Designing an antibody Fv against a ClpS domain protein from Emiliania huxleyi

The target, an adaptor protein ClpS core domain-containing protein (possibly just one domain of it), has the sequence: KFKLLLFNDTMNKREYVARILQQSVPGLTAADAYLIMQKAHKSGMAVVGVFELAEAYCDLLKAGGLIASVTEDE

The starting antibody Fv, with its heavy and light chains, is: VH: QVQLQESGPGLVKPSQTLSLTCTVSAYSSSSLANWNWIRQHPGKGLEWIGYILGSGKAKYNPSLKSRVTISRDTSKNQFSLKLSSVTAADTAVYYCARMGAGLLLGSWGQGTTLTVSS VL: DIQMTQSPSSLSASVGDRVTITCRASQNINAFLAWYQQKPGKVPKPLIYSASRLHSGVPSRFSGSGSGTDFTLTISSLQPEDVATYFCHQTESLPITFGAGTKLELK

Co-folded model of the target and the binder:
């Protein structure tokens, strides 16, 4: 499985970032998405979650204009 | 408003390589999308063949992995499927599909029938 | 591989009936499940994603529920245009796998 990472985004509004997260990744509540976005804003980066298909979610987030990446979860 | 269209030979002989192309409409922000090939055997359910990510990385069903290659040509808004060493078991309707939110296959091509017959 | 078992394999119902179709996963797939409708001679059409979220343009009589291993697609009041085969699929794990389908017919 891989960690899906979200990075701080100065181009998109926070509401938009949270909405794209919630829409793209199953199981995220509105509250979860908001907290993840907030952590990325405050800390520069946040872990969205750990998924086998994290690369597919990463592409969806990037298609929505977000800054995202994946890394192996050991 | 993404539209997909499969094209391919319709009939292929055993042991040959099947080559299919999916053309994506020009209105797509699709260079970053996840593109899938799926097939449906006669009178049966759906089988995932594989996908290619926006990054160009492909993943395949292990049942087919030694015989399958998925690639893309971003300059033509196309992605393709090659399936080698076909047998009668590969007779199916082949679909291309775009994967969206929640990894839903939200847009599907019309499907193209492949028959493997001698 | 995660097996998706659909039941029933077929059913008949009358216009106006409440219809329930189930999918069971061989292991926990959380909410990583979608439902599709396929009419004869037509391509599959998305209905539900993330187990319970209605895809854009899908009538509100369709709903999905469940998490973990047991999932349900419900049509609250069957319409004639709902005659189709319904499939689920999981995206928790590769390979992506589909249920064998449930054929729904009018009585």
């Amino acid at each position: 499985k891989f960690k899906l990472l979200l990075f701080n985004d100065t181009m998109n509004k926070r509401e938009y970032v949270a909405r794209i997260l919630q829409q793209s990744v199953p199981g995220l509540t509105a509250a979860d998405a908001y907290l993840i976005m907030q952590k990325a804003h405050k800390s520069g980066m946040a872990v969205v979650g750990v998924f086998e298909l994290a690369e597919a979610y990463c592409d969806l987030l990037k298609a929505g204009g977000l800054i995202a990446s994946v890394t192996e979860d050991e | 408003q993404v539209q997909l269209q499969e094209s391919g030979p319709g009939l292929v002989k055993p042991s040959q390589t099947l080559s299919l192309t999916c053309t994506v409409s020009a209105y797509s922000s699709s260079s970053l999308a996840n593109w899938n090939w799926i097939r449906q055997h006669p009178g049966k359910g759906l089988e995932w063949i594989g996908y290619i990510l926006g990054s160009g990385k492909a993943k395949y069903n292990p049942s087919l992995k030694s015989r399958v290659t998925i690639s893309r040509d971003t300059s033509k808004n196309q992605f393709s499927l090659k399936l080698s060493s076909v047998t009668a078991a590969d007779t199916a309707v082949y679909y291309c599909a775009r994967m969206g939110a929640g990894l839903l296959l939200g847009s599907w091509g019309q499907g193209t029938t492949l028959t493997v017959s001698s | 591989d995660i097996q998706m078992t659909q039941s029933p394999s077929s059913l008949s119902a009358s216009v106006g009936d409440r219809v329930t179709i189930t999918c069971r996963a061989s292991q926990n797939i959380n909410a990583f499940l979608a439902w599709y409708q396929q009419k004869p001679g037509k391509v599959p059409k998305p209905l539900i994603y993330s187990a319970s979220r209605l895809h854009s343009g899908v009538p509100s009589r369709f709903s999905g529920s469940g998490s973990g291993t047991d999932f349900t697609l419900t049509i609250s009041s069957l319409q004639p245009e709902d005659v189709a085969t319904y499939f689920c699929h999981q995206t928790e794990s590769l390979p992506i796998t589909f249920g064998a389908g449930t054929k729904l017919e009018l009585k």

The site centres on a target helix carrying Glu55, Ala56, Tyr57, Asp59, Leu60, Lys62 and Ala63. Around it lie a second helical stretch from Gln22 to Ser24, Phe51 on a strand, and the loop residues Lys1, Pro26, Gly27, Glu52 and Leu53. Numbering runs sequentially along each chain, without an antibody scheme.

Every structure and outcome here comes from computer prediction, and none has been measured. Each round mutates the template, meaning the best design so far, and is compared with it.

Q: What does heavy-chain Asn34→His, in CDR-H1, do to the starting design?

A: It ranks far worse. Asn34 rests against target Ala56 and hydrogen bonds to its backbone, whereas the histidine variant yields no reliable model of the complex. The ring may fit poorly so close to the helix, but without a trustworthy structure that is conjecture.

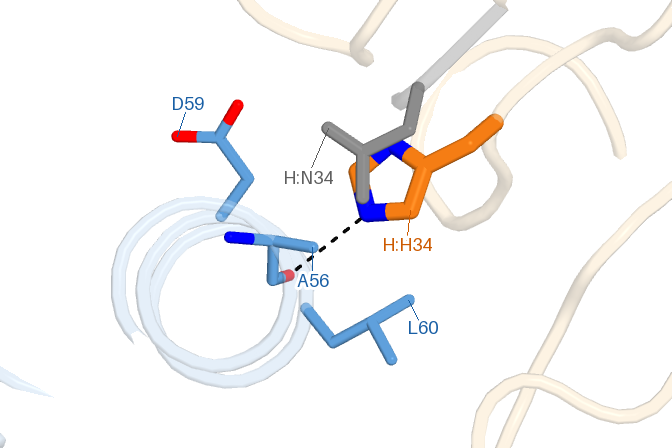
Heavy-chain Asn34→His near target Ala56, Asp59 and Leu60, with the old side chain gray, the new one orange and the target's residues blue. These views use one predicted model apiece and draw its polar contacts as dashes; the description keeps to bonds found in a majority of the models.

Q: What about heavy-chain Leu32→Ser together with heavy-chain Asn34→Leu, both in CDR-H1?

A: Predicted affinity is lower. Leu32 lies against target Lys62 and Ala63, while serine reaches only Ala63. Leu34 contacts target Ala56 and Leu60 but cannot make asparagine's hydrogen bond, and heavy-chain Leu53 gains contact with target Asp59. Either the reduced packing at 32 or the missing bond at 34 could be responsible.

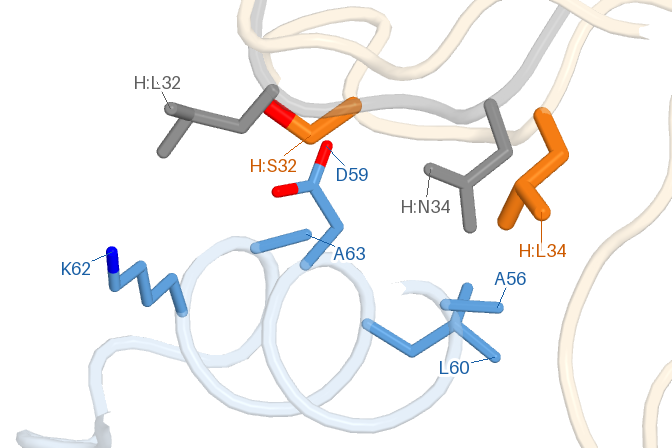
Heavy-chain Leu32→Ser and Asn34→Leu beside target Ala56, Asp59, Leu60, Lys62 and Ala63.

Q: And heavy-chain Asn34→Ser on its own?

A: Predicted affinity is much lower, and again the complex cannot be modelled with confidence. Serine is polar but may be too short to replace asparagine at target Ala56. Leucine, close to asparagine in size, at least preserved a bound model, so both size and the amide probably matter here. The starting design remains the template.

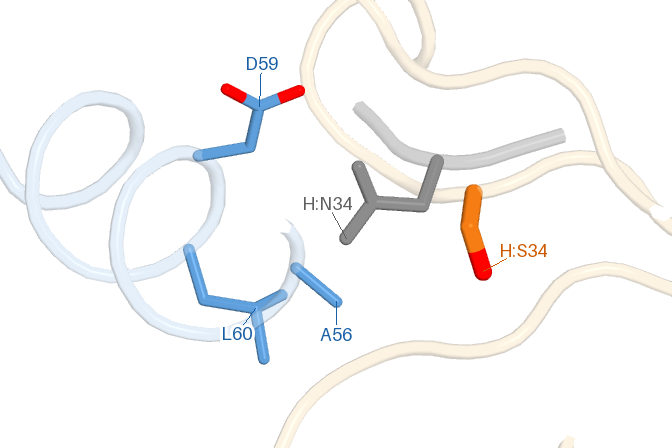
Heavy-chain Asn34→Ser beside target Ala56, Asp59 and Leu60.

Q: How does heavy-chain Leu32→Tyr fare?

A: This design ranks far better. Tyrosine keeps leucine's contacts with target Lys62 and Ala63 and extends them to Asp59. A broad aromatic ring can lie across neighbouring helical turns, covering both a small alanine and the carbon portions of charged side chains, which likely explains the gain. Tyr32 enters the template.

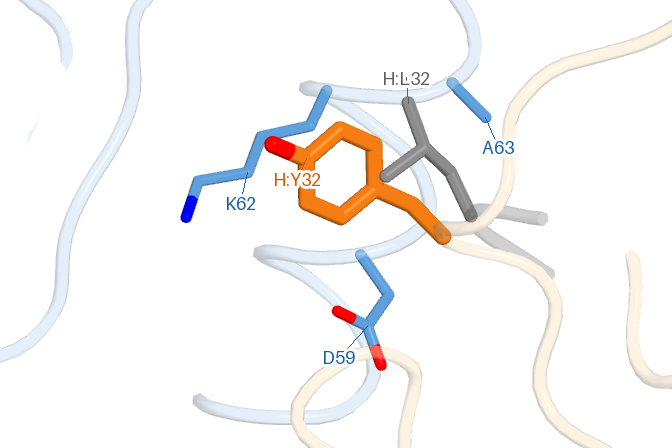
Heavy-chain Leu32→Tyr with target Asp59, Lys62 and Ala63.

Q: What follows from pairing heavy-chain Gly54→Ser, in CDR-H2, with light-chain Arg53→Ile, in CDR-L2?

A: Predicted affinity is essentially unchanged. Ser54 retains glycine's backbone hydrogen bond to target Asp59 and adds one through its hydroxyl. Meanwhile, Arg53 lies against target Gln22 and bonds to the backbones of Gln22 and Leu28, but isoleucine makes no lasting contact. A gain and a loss may cancel, or both may be minor. The pair is not kept.

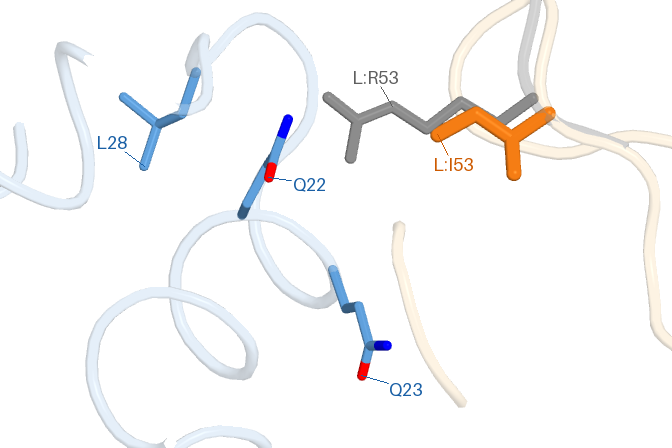
Light-chain Arg53→Ile near target Gln22, Gln23 and Leu28.

Q: Suppose light-chain Phe32→Ile, in CDR-L1, is combined with light-chain Glu92→Phe, in CDR-L3?

A: The design ranks about the same. Phe32 touches target Pro26 and Phe51, but isoleucine keeps only Pro26. Phe92 gives up glutamate's salt bridge to target Lys1 and merely grazes Glu52 and Leu53, while light-chain Ser50 loses contact with Pro26. The contacts do not explain why these losses cost so little. The template stands.

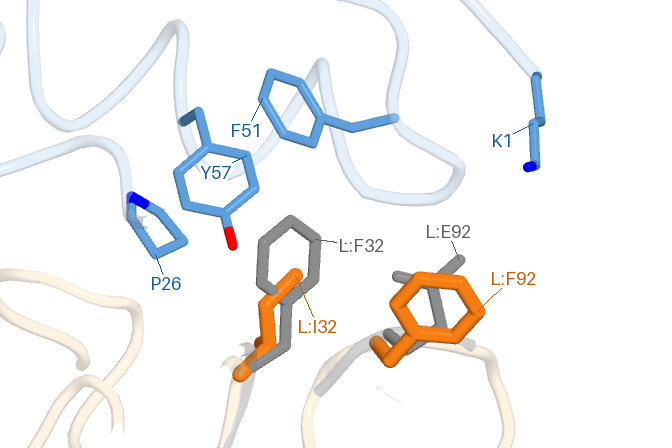
Light-chain Phe32→Ile and Glu92→Phe among target Lys1, Pro26, Phe51 and Tyr57.

Q: What is the effect of light-chain Ala31→Ser, in CDR-L1?

A: The ranking hardly moves. Both residues only brush target Pro26 and Gly27, and the new hydroxyl finds no target partner. Such a small change at the rim probably has little to act on, and Ala31 stays.

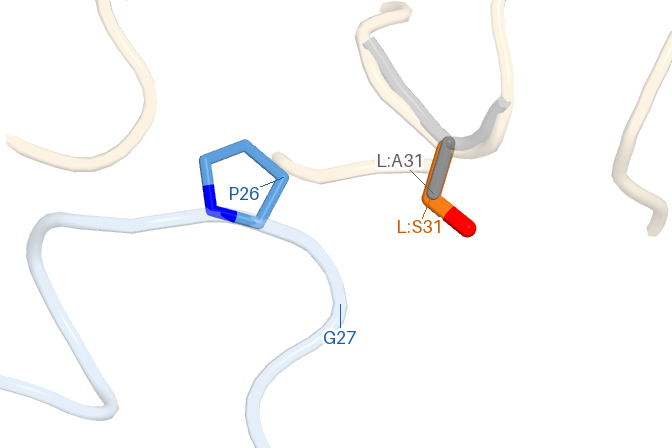
Light-chain Ala31→Ser near target Pro26 and Gly27.

Q: What happens when heavy-chain Gly54→Ser comes with heavy-chain Ala101→Pro, in CDR-H3?

A: Predicted affinity is higher. Ser54 again adds a side-chain hydrogen bond to target Asp59, whose carboxylate is a natural acceptor for a hydroxyl. Pro101, like alanine, sits only lightly against target Gln23, Ser24 and Leu60, so any benefit from it might come from stiffening the loop. Neither mutation is tested alone, so the credit belongs to the pair. Both join the template.

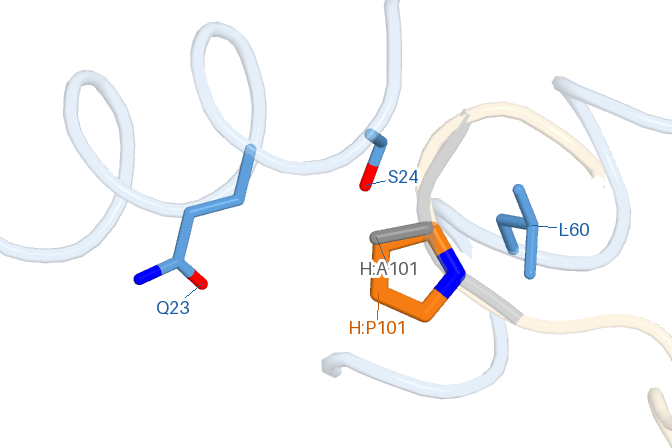
Heavy-chain Ala101→Pro near target Gln23, Ser24 and Leu60.

Q: Where does heavy-chain Ala33→Ser, in CDR-H1, leave the design?

A: It ranks level with the template. Alanine has no persistent contact with the target, and serine only just reaches Asp59. Elsewhere, light-chain Arg53 stops packing against target Gln22. Although position 33 lies between two sensitive residues, it seems to contribute little itself, and the alanine is retained.

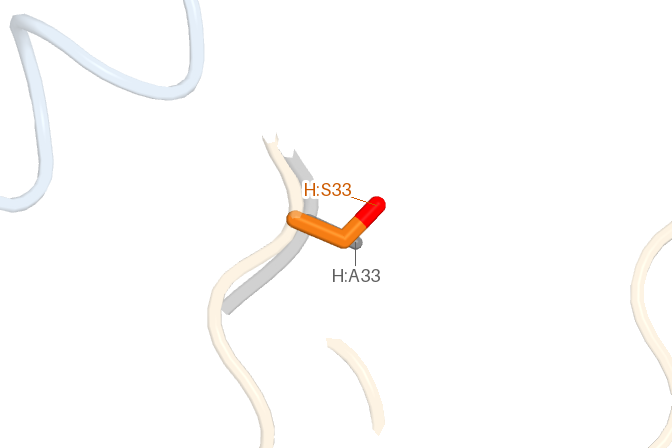
Heavy-chain Ala33→Ser, with no target residue close enough to be drawn.

Q: What comes of light-chain Phe32→Glu?

A: The design ranks better. Glutamate gives up phenylalanine's contact with target Pro26, still lies against Phe51, and forms a hydrogen bond with Tyr57. Its carbon stem can touch an aromatic ring while its carboxylate accepts a bond from the tyrosine hydroxyl. Neither phenylalanine nor isoleucine offers that bond, making it a plausible source of the gain.

Other contacts shift too. Light-chain Ile96 now meets target Leu53, light-chain Glu92 comes near the like-charged target Glu52, and heavy-chain Lys59 loses a salt bridge to target Glu55. Light-chain Glu32 is carried forward.

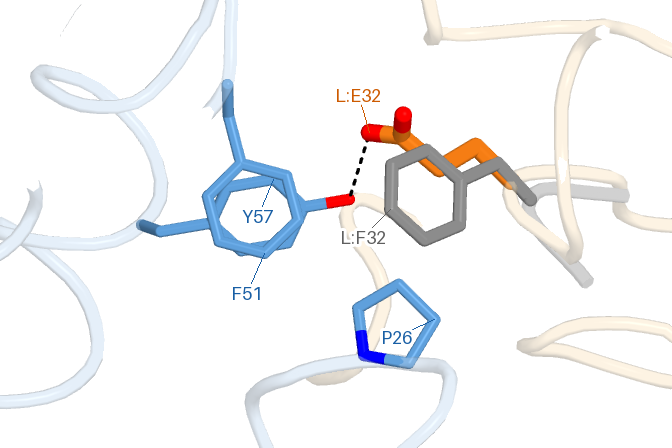
Light-chain Phe32→Glu with target Pro26, Phe51 and Tyr57.

Q: How does the template respond to heavy-chain Tyr51→Arg, in CDR-H2?

A: Predicted affinity is lower. Tyrosine sits against target Ala56, which arginine scarcely touches, and light-chain Ile96 loses its contact with target Leu53. Heavy-chain Asn34 picks up packing on Ala56 and a hydrogen bond to target Asp59, evidently without making up the difference. A flat ring probably covers this nonpolar spot better than a flexible, charged chain. Tyr51 stays.

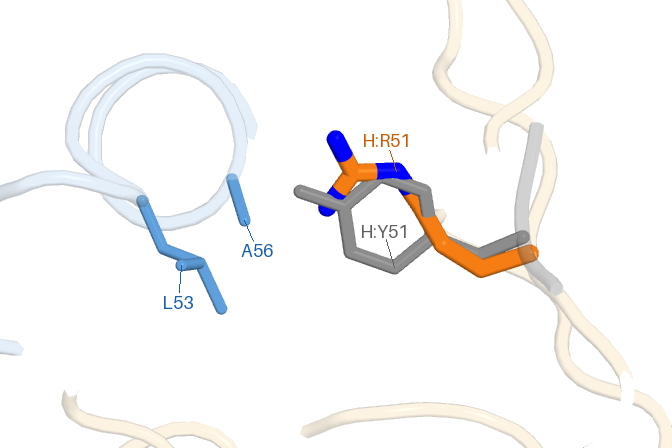
Heavy-chain Tyr51→Arg near target Leu53 and Ala56.

Q: And light-chain Leu94→Arg, in CDR-L3?

A: There is no clear change in predicted affinity. Both residues hydrogen bond through their backbone to target Glu52 and lie against target Leu53. The backbone bond needs no particular side chain, and arginine's carbon stem can apparently stand in for leucine. Its charge makes no salt bridge with Glu52, and the mutation is not adopted.

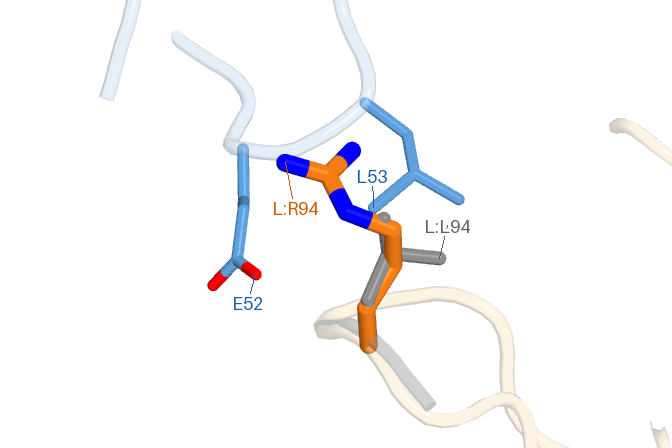
Light-chain Leu94→Arg with target Glu52 and Leu53.

Q: What results from heavy-chain Lys57→Arg, in CDR-H2, plus heavy-chain Leu103→Met, in CDR-H3?

A: The pair ranks far worse. Arg57 preserves lysine's salt bridge to target Glu55 and also packs against it. Leu103 nestles among target Leu53, Ala56, Tyr57 and Leu60, and methionine keeps the last three but trades Leu53 for Pro26.

The heavy chain gains elsewhere: Lys59 pairs with target Glu55, Pro101 contacts target Gln23, and Gly102 bonds backbone to backbone with Gln23. The light chain loses the contacts of Glu32 with target Phe51, Ser50 with Pro26, and Glu92 with Lys1. This suggests that the Fv shifts at the light chain's expense, perhaps because methionine fits differently from branched leucine, but neither mutation can be blamed alone. Both are dropped.

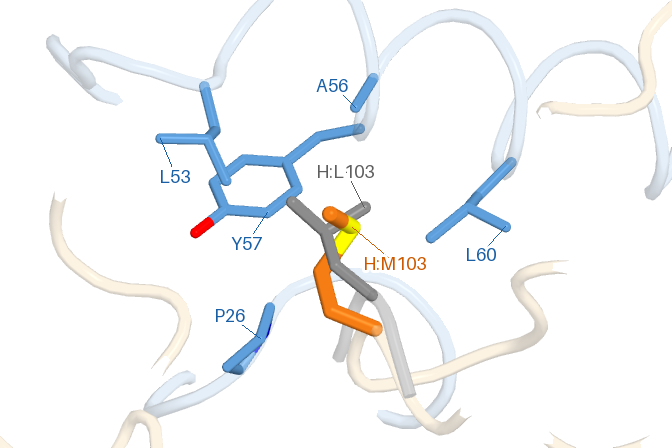
Heavy-chain Leu103→Met among target Pro26, Leu53, Ala56, Tyr57 and Leu60.

Q: What does light-chain Arg53→His do?

A: It ranks much as the template does. By now the arginine only skims target Gln22 and Gln23, and histidine makes no consistent contact. There seems to be little left to lose at this position, and Arg53 remains.

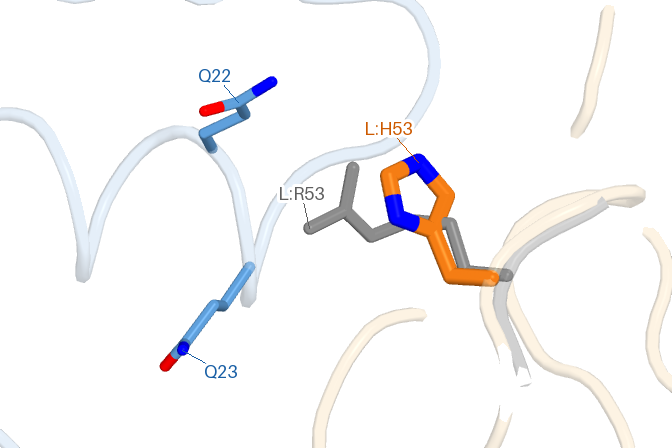
Light-chain Arg53→His near target Gln22 and Gln23.

Q: What if the charge is reversed with light-chain Glu92→Arg?

A: Predicted affinity holds steady. Glutamate forms a salt bridge with target Lys1 but also lies close to the negative target Glu52. Arginine removes both the attraction and the repulsion, making only glancing contact with target Glu52 and Leu53, while light-chain Ser93 gains a hydrogen bond to Glu52. These effects may offset each other, which would also fit the earlier result with phenylalanine. Glu92 is kept.

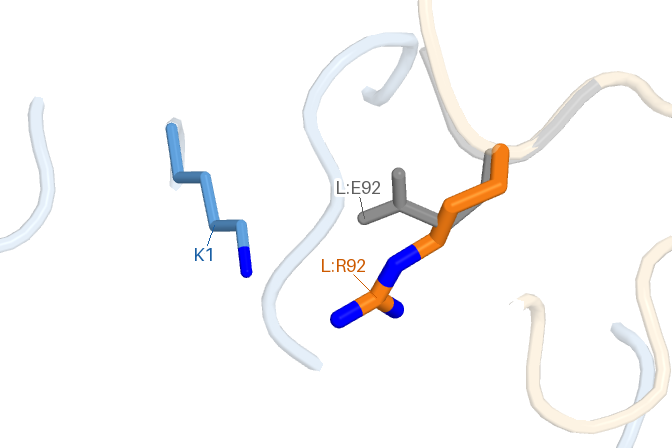
Light-chain Glu92→Arg near target Lys1.

Q: How does heavy-chain Gly100→Ser, in CDR-H3, compare?

A: It ranks neither better nor worse. Glycine and serine both lie at the edge of contact with target Leu60. The loop appears to have room for a small side chain but gains nothing from it, so the template is unchanged.

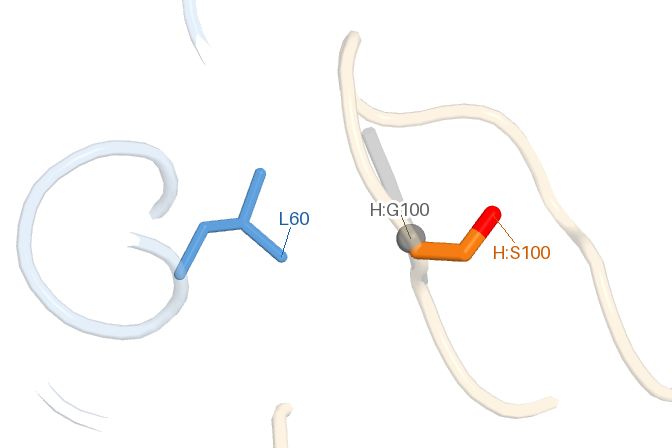
Heavy-chain Gly100→Ser near target Leu60.

The best design overall is the one from round 10, carrying heavy-chain Leu32→Tyr, Gly54→Ser and Ala101→Pro with light-chain Phe32→Glu. It ranks far better than the start, and its interface is modelled with confidence.

Its sequence is: VH: QVQLQESGPGLVKPSQTLSLTCTVSAYSSSSYANWNWIRQHPGKGLEWIGYILSSGKAKYNPSLKSRVTISRDTSKNQFSLKLSSVTAADTAVYYCARMGPGLLLGSWGQGTTLTVSS VL: DIQMTQSPSSLSASVGDRVTITCRASQNINAELAWYQQKPGKVPKPLIYSASRLHSGVPSRFSGSGSGTDFTLTISSLQPEDVATYFCHQTESLPITFGAGTKLELK

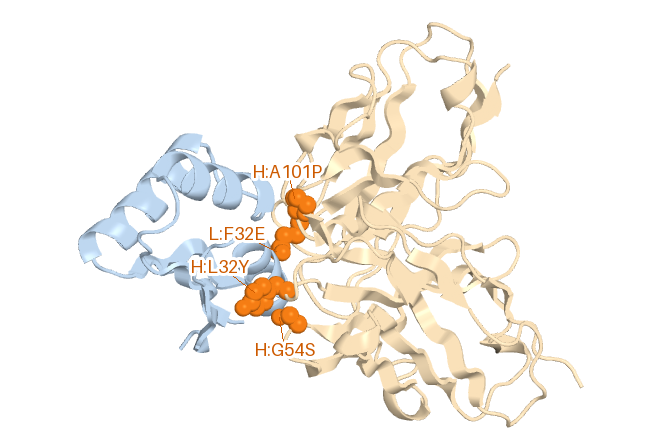
The whole final complex, with the target pale blue, the binder pale orange and the side chains that differ from the start as orange spheres.

Q: What does this target want from a binder?

A: The predictions favor close coverage of its central helix, with polar partners where the target offers them. On the heavy chain, that means a broad aromatic at 32 across target Asp59, Lys62 and Ala63, and tyrosine at 51 against Ala56. Ser54, bonding to Asp59, is favored in combination with Pro101. The best model also retains heavy-chain Leu53 against the helix, Lys57 paired with target Glu55, the Gly102 backbone bonded to target Ser24, and Leu103 in the nonpolar patch of target Leu53, Ala56, Tyr57 and Leu60.

On the light chain, the predictions favor glutamate at 32, touching target Phe51 and bonding to Tyr57. Position 94 supplies a backbone bond to target Glu52 and, with Ile96, covers Leu53, accepting either leucine or arginine. Light-chain positions 31, 53 and 92 and heavy-chain positions 33 and 100 tolerate the changes tried without rewarding them.

The predictions argue against replacing heavy-chain Asn34, although it is tested only in the starting design and is not among the main contacts of the best one. They also disfavor arginine at heavy-chain 51 and the combination of heavy-chain Arg57 with Met103, however conservative those two mutations look.